# Editing an antibody against a molybdopterin synthase sulfur carrier subunit

Target, the molybdopterin synthase sulfur carrier subunit from Bacteroidota: MKIHAFGAAKDITGSSLIDFPVEETFVKVKDLKSLLYAKYPDLTNLPSLAISVNLFYASEDTMVNKHDEVALIPPVSGG

Starting antibody Fv, numbered sequentially along its heavy (H:) and light (L:) chains: VH: QVQLQQSGPELVRPGASVKMSCKASGYTFTRYRDHWVKQRPGQALEWIGMIDPVDGIVTLNQKFRGKATLNVDKSSNTAYMQLSSLTSEDSAVYYCARIGYTNFYWGQGTTLTVSS VL: DIQMTQSPASLSASVGETVTITCRASENLFAFLTWYQQKQGKSPQLLVYNLDNLAEGVPSRFSGSGSGTQFSLKINSLQPEDFGGYFCQHLNPETSTFGGGTKLEVK

The predicted pose of the binder on its target:
Amino acid sequence: MKIHAFGAAKDITGSSLIDFPVEETFVKVKDLKSLLYAKYPDLTNLPSLAISVNLFYASEDTMVNKHDEVALIPPVSGG
Amino acid sequence: QVQLQQSGPELVRPGASVKMSCKASGYTFTRYRDHWVKQRPGQALEWIGMIDPVDGIVTLNQKFRGKATLNVDKSSNTAYMQLSSLTSEDSAVYYCARIGYTNFYWGQGTTLTVSS
Amino acid sequence: DIQMTQSPASLSASVGETVTITCRASENLFAFLTWYQQKQGKSPQLLVYNLDNLAEGVPSRFSGSGSGTQFSLKINSLQPEDFGGYFCQHLNPETSTFGGGTKLEVK
């Protein structure tokens, strides 16, 4: 799947758009975060990393497929 | 393949209401918000708001509170916008859109003319 | 709410010139800043996403840049097809805000 990275998350991943293959047709956001943290351990240093799916802030139980636009959104300010 | 087909042009009198539609095809309607945008001739784009097709929750630009009402019909994959208490300032092209980070799609626009 | 101030509102230039259009955000937010081109009578077309990434098929004479509250679109060596409208947009999951637009006209 394609994942957009912004701000400090982009600095950690090295690219604003990463190709992140997953085996499953659908994946929960919490499981996707675990896979992302395994590949990019420094993401765990961000105080609150949000995931968006199609410009919705996602919950841990949100299901994601390969056609979704996923973004890693670090906090910008006091947020 | 993604298409947003908007209803035809409207000519209405001041003080009336109008309801326009946006029929979506080529994507899973419930996975994306539908956005509405106003553009008067020669003017900037103005974001009106968006609607979540799953639960009908609307986020509206404060400028359009009391002016615009957004709805969806999931069974027909159609978004609706109603404009009330029309004045000449409401004469514009109105777009519906599926807005994303890199994938965005615009309807062809609905021209509204408010004429005394 | 975030306000986007775009300048200039109108710009006249000749083919071959280099121009810069700017947007300023009212708050120091990490910008999901997008640029669109709009030809008269047509729907907007994506030009640049996430500050500096060219959309598919966009020529390399276009470039986006910026940080903090200040953002720019640069067009090197204008071509005849580049005249038209240009808009910036701030995107996040909660709201969308457009800049006031720039009309780029042939001198």

All structures and effects on binding here are computed, not measured.

## Trial 1: H:Arg33 to Gly

In CDR-H1, H:Arg33 hydrogen-bonds to the target's Leu55 backbone and rests against Phe56. Does glycine bind more tightly or more loosely?

More tightly, by prediction, so this becomes the current lead. Glycine only grazes Phe56, but H:Met50 now meets that ring and H:Ile99 reaches Leu55. Removing the long, charged side chain probably lets these hydrophobic surfaces close together.

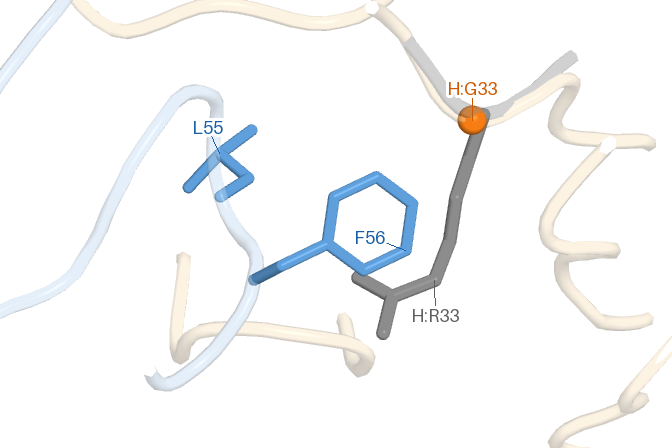
H:Arg33 to Gly near Leu55 and Phe56, with the old side chain gray, the new orange and target residues blue. In every panel, a dashed line is a polar contact in that particular model; the text goes by what most predictions agree on, which may be fewer bonds.

## Trial 2: H:Tyr32 to Ser, H:Gly100 to Lys

H:Tyr32 leans on the target's Asn54, while H:Gly100 in CDR-H3 skims Leu55 and Glu69. Which ranks higher, this variant or the current lead?

The current lead is predicted to bind more strongly. Lysine presses on Asn54 and Glu69, serine makes little contact, and H:Arg31 loses its salt bridge to Asp68. Crowding or the missing ring could be responsible.

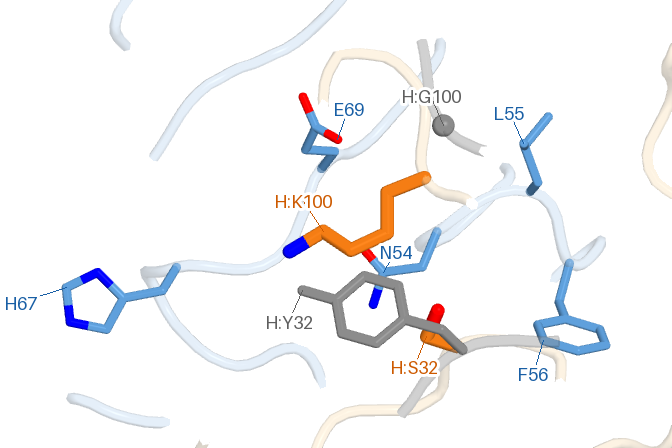
H:Tyr32 to Ser and H:Gly100 to Lys near Asn54 and Glu69.

## Trial 3: L:Pro93 to Asn, L:Glu94 to Trp

In CDR-L3, L:Pro93 touches the target's Ser52, Tyr57 and Ile73. L:Glu94 lies against Phe56 and hydrogen-bonds to the Leu55 and Tyr57 backbones. How would these edits change engagement?

Predicted engagement weakens greatly, and no reliable binding arrangement emerges. Losing proline's rigidity while adding a bulky ring may disrupt the loop.

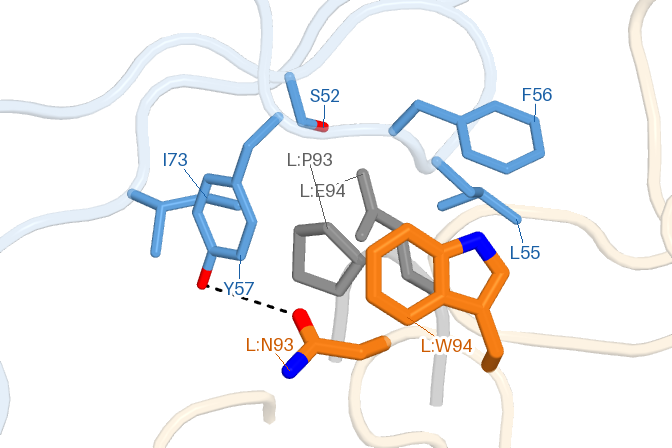
L:Pro93 to Asn and L:Glu94 to Trp near Leu55, Tyr57 and Ile73.

## Trial 4: H:Tyr101 to Phe, L:Glu94 to Leu

H:Tyr101 sits among the target's His4, Leu55, Glu69 and Ala71 and hydrogen-bonds to Ser52, while L:Glu94 holds the Leu55 and Tyr57 backbones. Is this variant worse?

Yes, its predicted binding is worse. Phenylalanine reaches Phe6 and leucine lies on Tyr57, but the hydrogen bonds to Ser52, Leu55 and Tyr57 vanish, perhaps without enough new packing to compensate.

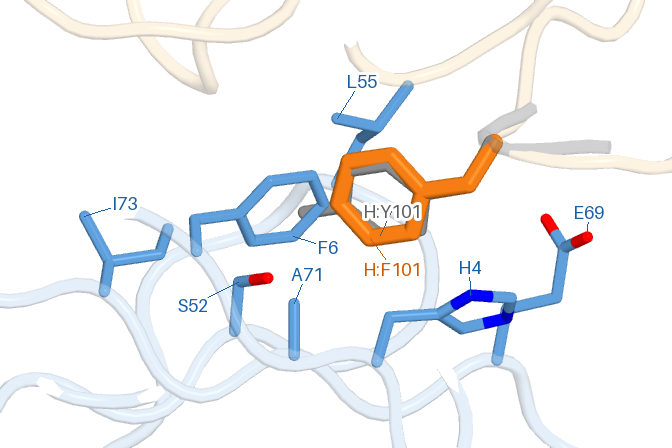
H:Tyr101 to Phe near His4, Phe6, Ser52 and Leu55.

## Trial 5: H:Tyr101 to Ser, L:Phe32 to Val, L:Asn50 to Asp, L:Asn53 to Lys

H:Tyr101 fills the target's His4–Leu55–Ala71 patch and L:Phe32 covers Phe6. In CDR-L2, L:Asn50 and L:Asn53 hydrogen-bond to the Ala5 backbone and Ser16, respectively. Is binding tighter or looser after these edits?

Far looser, by prediction, with no dependable placement on the target. Removing two rings probably strips away hydrophobic contact, though the new charges may also matter.

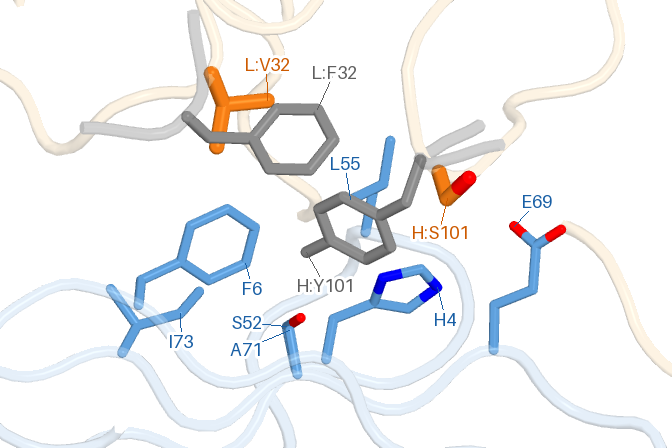
H:Tyr101 to Ser and L:Phe32 to Val near Phe6, Leu55 and Ala71.

## Trial 6: H:Asp52 to Asn, H:Thr102 to Ser

H:Asp52 in CDR-H2 borders the target's Phe56, and H:Thr102 hydrogen-bonds to Glu69 through backbone and side chain. Which binds more strongly, variant or current lead?

The variant is predicted stronger and becomes the current lead. Its contacts are unchanged and do not explain the gain, although a neutral amide may suit Phe56 better than a charge.

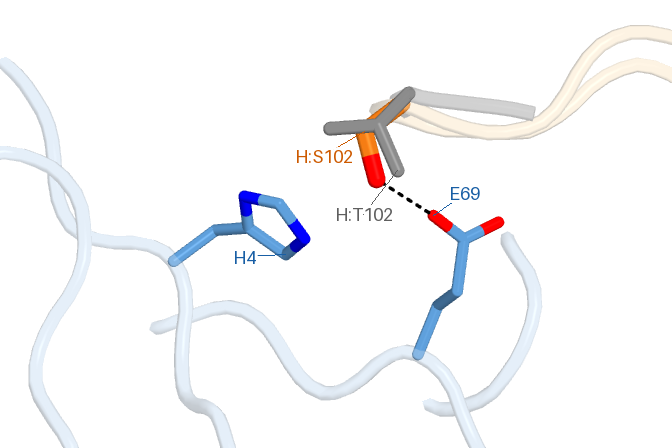
H:Thr102 to Ser near His4 and Glu69.

## Trial 7: H:Tyr101 to Phe, L:Phe32 to Met, L:Asp52 to Glu, L:Asn53 to Ile

H:Tyr101 hydrogen-bonds to the target's Ser52, L:Phe32 covers Phe6, L:Asp52 forms a salt bridge with Lys10, and L:Asn53 hydrogen-bonds to Ser16. What happens to engagement?

It strengthens in the prediction, and all four edits carry forward. H:Phe101 and L:Met32 share Phe6, L:Ile53 meets Leu17, and L:Asn50 gains a hydrogen bond to His4. These gains may outweigh the lost Ser52, Lys10 and Ser16 bonds, but no single edit can be credited.

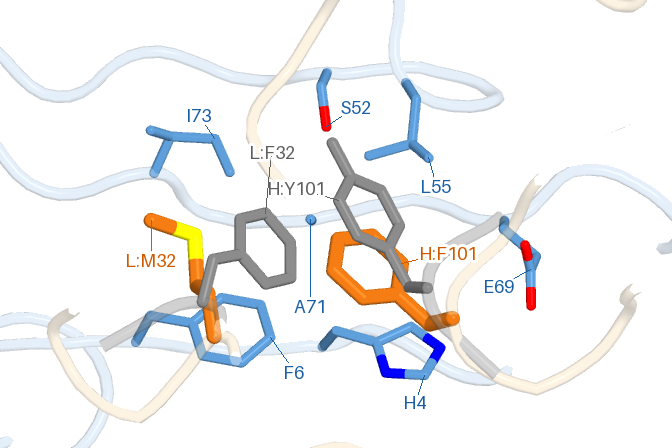
H:Tyr101 to Phe and L:Phe32 to Met near His4, Phe6 and Leu55.

## Trial 8: H:Arg31 to Ile, L:Glu94 to Tyr

H:Arg31 hydrogen-bonds to the target's Asn54 and Met63 and pairs with Asp68, while L:Glu94 holds the Leu55–Tyr57 stretch. Does this variant bind worse?

Yes, far worse by prediction, with no trustworthy complex. Isoleucine cannot form the salt bridge, and tyrosine may fit CDR-L3 poorly.

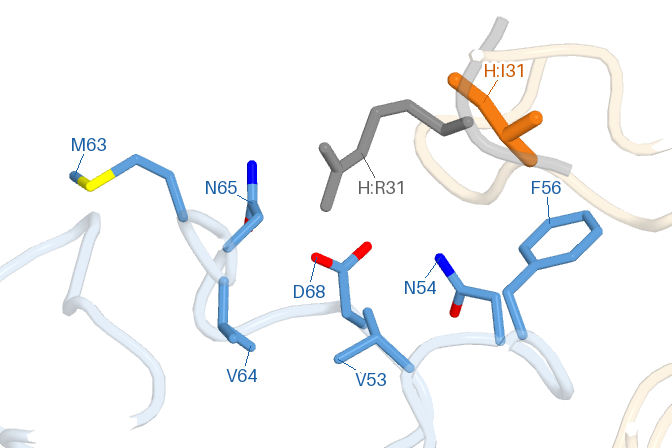
H:Arg31 to Ile near Asn54, Met63 and Asp68.

## Trial 9: H:Phe101 to Thr, L:Glu94 to Phe

H:Phe101 contacts the target's His4, Phe6, Leu55, Glu69 and Ala71, and L:Glu94 bonds to the Leu55 and Tyr57 backbones. Do these edits tighten or loosen binding?

They loosen predicted binding greatly. Threonine no longer packs against Glu69 or Ala71 and probably underfills the site. L:Phe94 rests on Tyr57 without glutamate's hydrogen bonds.

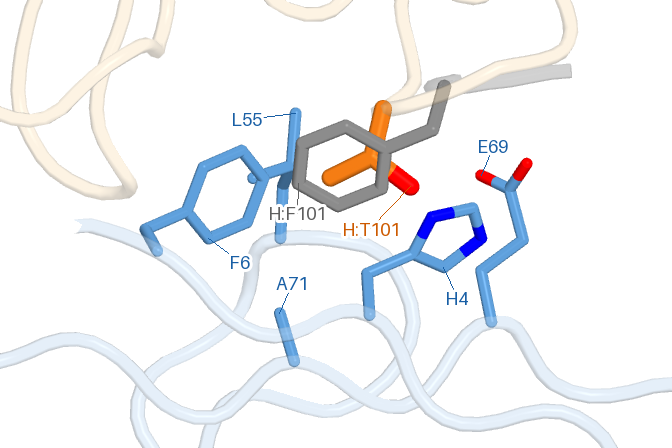
H:Phe101 to Thr near His4, Leu55 and Ala71.

## Trial 10: H:Pro53 to Ala, H:Ser102 to Ala, L:Phe30 to Leu, L:Ile53 to Arg

H:Pro53 brushes the target's Phe56, H:Ser102 bonds to Glu69, L:Phe30 touches Gly7 and Pro74, and L:Ile53 meets Leu17. Does the variant or the current lead rank higher?

Neither: their predicted binding looks equivalent, and the current lead stays. H:Ala53 makes no lasting contact, and H:Ala102 keeps only its backbone bond to Glu69. Leucine touches Pro74 and Val76, while arginine keeps Leu17 and bonds to Ser15 and Ser16. Gains and losses may cancel.

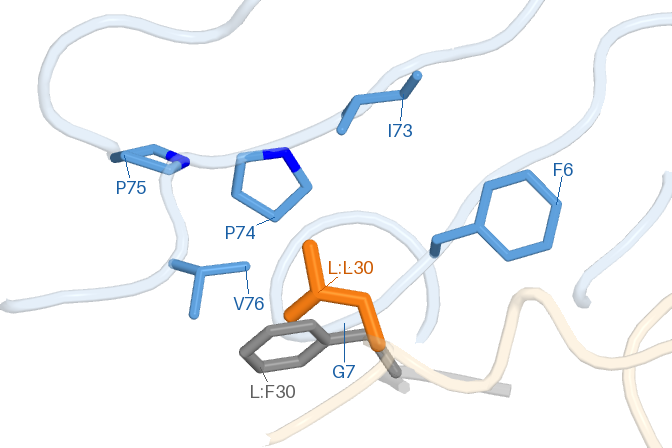
L:Phe30 to Leu near Gly7, Pro74 and Val76.

## Trial 11: H:Ser102 to Tyr

H:Ser102 hydrogen-bonds to the target's Glu69 through backbone and hydroxyl. How would tyrosine alter engagement?

Modelled engagement weakens sharply. The ring lies against His4 and Glu69 without those bonds, and CDR-L2 loses contacts with His4, Ser16 and Leu17. The space seems too small for it.

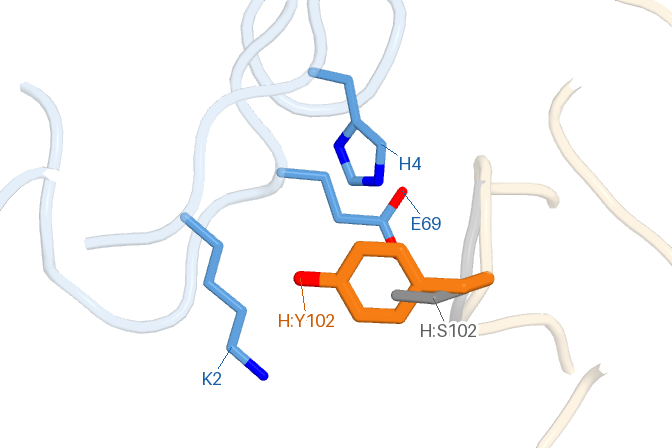
H:Ser102 to Tyr near Lys2, His4 and Glu69.

## Trial 12: H:Gly100 to Asn

H:Gly100 makes only glancing contact with the target's Leu55 and Glu69. Is asparagine worse here?

Yes, predicted binding is far worse. Asparagine hydrogen-bonds to Asn54 and touches Glu69, but H:Arg31 loses its bonds to Asn54 and Met63, and H:Tyr32 leaves Asn54. The added side chain apparently displaces more valuable CDR-H1 contacts.

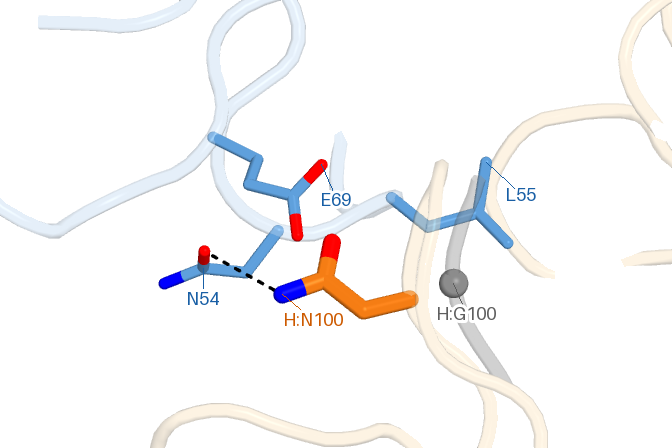
H:Gly100 to Asn near Asn54, Leu55 and Glu69.

## Trial 13: H:Phe101 to Arg, L:Glu94 to Leu

H:Phe101 nestles among the target's Phe6, Leu55 and Ala71, while L:Glu94 lies along Leu55–Tyr57. Is this variant a tighter or looser binder?

Much looser, by prediction, with no convincing bound structure. Arginine probably brings an unwelcome charge into a largely nonpolar site, though its effect is not isolated.

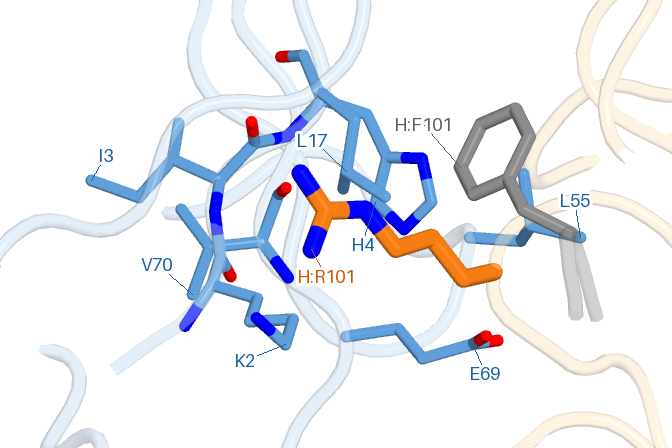
H:Phe101 to Arg near His4, Leu55 and Glu69, overlaid on the earlier design's pose.

## Trial 14: L:Ala31 to Gly, L:Glu94 to Leu

L:Ala31 in CDR-L1 grazes the target's Phe6, and L:Glu94 bonds to the Leu55 and Tyr57 backbones. Which is stronger, variant or current lead?

The variant, by prediction, and it becomes the current lead. Glycine still grazes Phe6, while leucine trades those bonds for contact with Tyr57 and Gly78. H:Phe101 reaches Ile73, H:Ser102 bonds to His4, and L:Met32 meets Pro74, suggesting a snugger fit. Since L:Leu94 also appears in weaker variants, its value may depend on the accompanying edits.

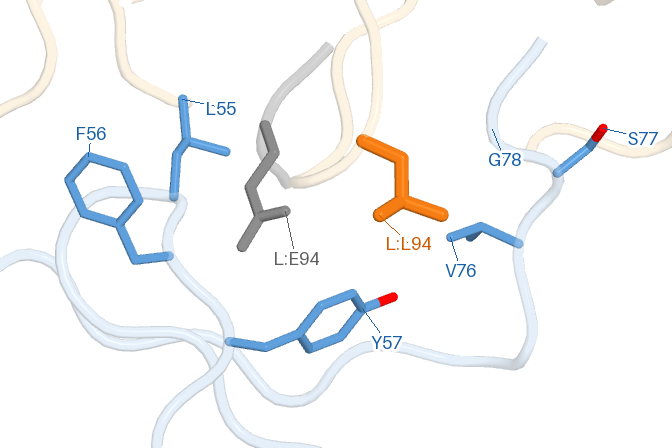
L:Glu94 to Leu near Tyr57 and Gly78.

## Trial 15: H:Tyr32 to Ser, H:Gly100 to Ile, H:Phe101 to Tyr, L:Ile53 to Leu

H:Tyr32 contacts the target's Asn54 and His67, H:Gly100 skims Leu55 and Glu69, H:Phe101 spans Phe6 to Ile73, and L:Ile53 meets Leu17. How does engagement respond?

It falls steeply in the prediction. Isoleucine presses on Asn54 and Glu69. H:Tyr101 regains Ser52 but loses Ile73 and the backbone bond to Glu69, while H:Ser32 and L:Leu53 make only faint contact. Crowding at H:100 is a plausible contributor.

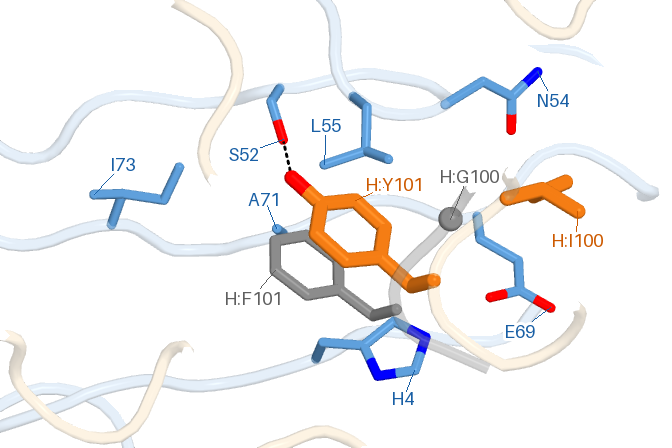
H:Gly100 to Ile and H:Phe101 to Tyr near Ser52, Asn54 and Glu69.

## Trial 16: H:Arg31 to Lys, H:Gly100 to Ile

H:Arg31 holds the target's Asn54, Met63 and Asp68, and H:Gly100 sits lightly by Leu55 and Glu69. Is this variant worse than the current lead?

Yes, far worse in the model. Lysine keeps the Asp68 salt bridge but not the hydrogen bonds to Asn54 and Met63. Isoleucine contacts Asn54 and Glu69, possibly shifting CDR-H3, whose neighboring residues lose Ile73 and the His4 bond.

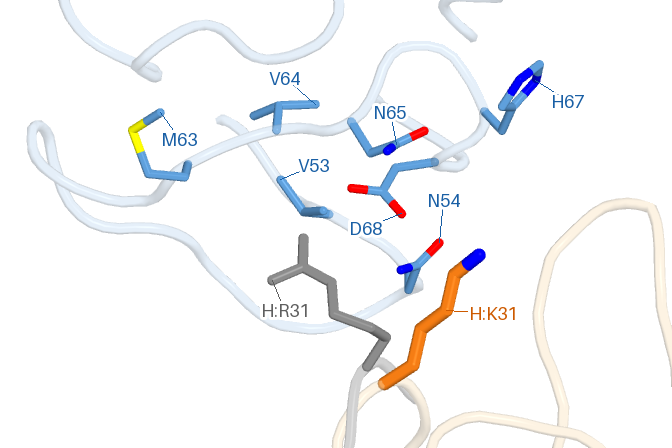
H:Arg31 to Lys near Asn54, Met63 and Asp68.

## What this target wants from a binder

The best design, from trial 14, is predicted to bind far better than the start: VH: QVQLQQSGPELVRPGASVKMSCKASGYTFTRYGDHWVKQRPGQALEWIGMINPVDGIVTLNQKFRGKATLNVDKSSNTAYMQLSSLTSEDSAVYYCARIGFSNFYWGQGTTLTVSS VL: DIQMTQSPASLSASVGETVTITCRASENLFGMLTWYQQKQGKSPQLLVYNLEILAEGVPSRFSGSGSGTQFSLKINSLQPEDFGGYFCQHLNPLTSTFGGGTKLEVK

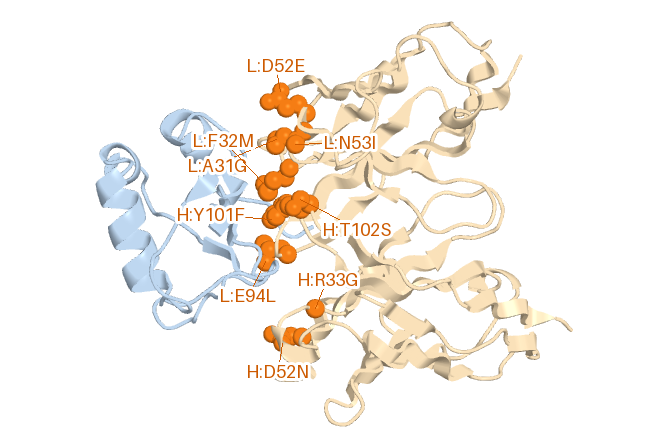
The final complex, with the target pale blue, the binder pale orange and changed side chains as orange spheres.

The predictions favor an aromatic ring at H:101, against the target's Phe6, Leu55 and Ala71, flanked by glycine at H:100 and a small residue at H:102 whose backbone bonds to Glu69. They favor arginine at H:31 for Met63 and Asp68, tyrosine at H:32 for Asn54, and glycine at H:33, with H:Met50 and H:Asn52 meeting Phe56.

The favored light chain offers mostly nonpolar surfaces: L:Phe30 and L:Met32 around the target's Phe6, Gly7 and Pro74, L:Ile53 on Leu17, and L:Pro93 and L:Leu94 on Tyr57.

The predictions argue most directly against filling H:100 or putting a bulky ring at H:102. Nonaromatic residues at H:101, replacements for H:Arg31 or H:Tyr32, and aromatics at L:94 also look best avoided, although each is tested only alongside other edits.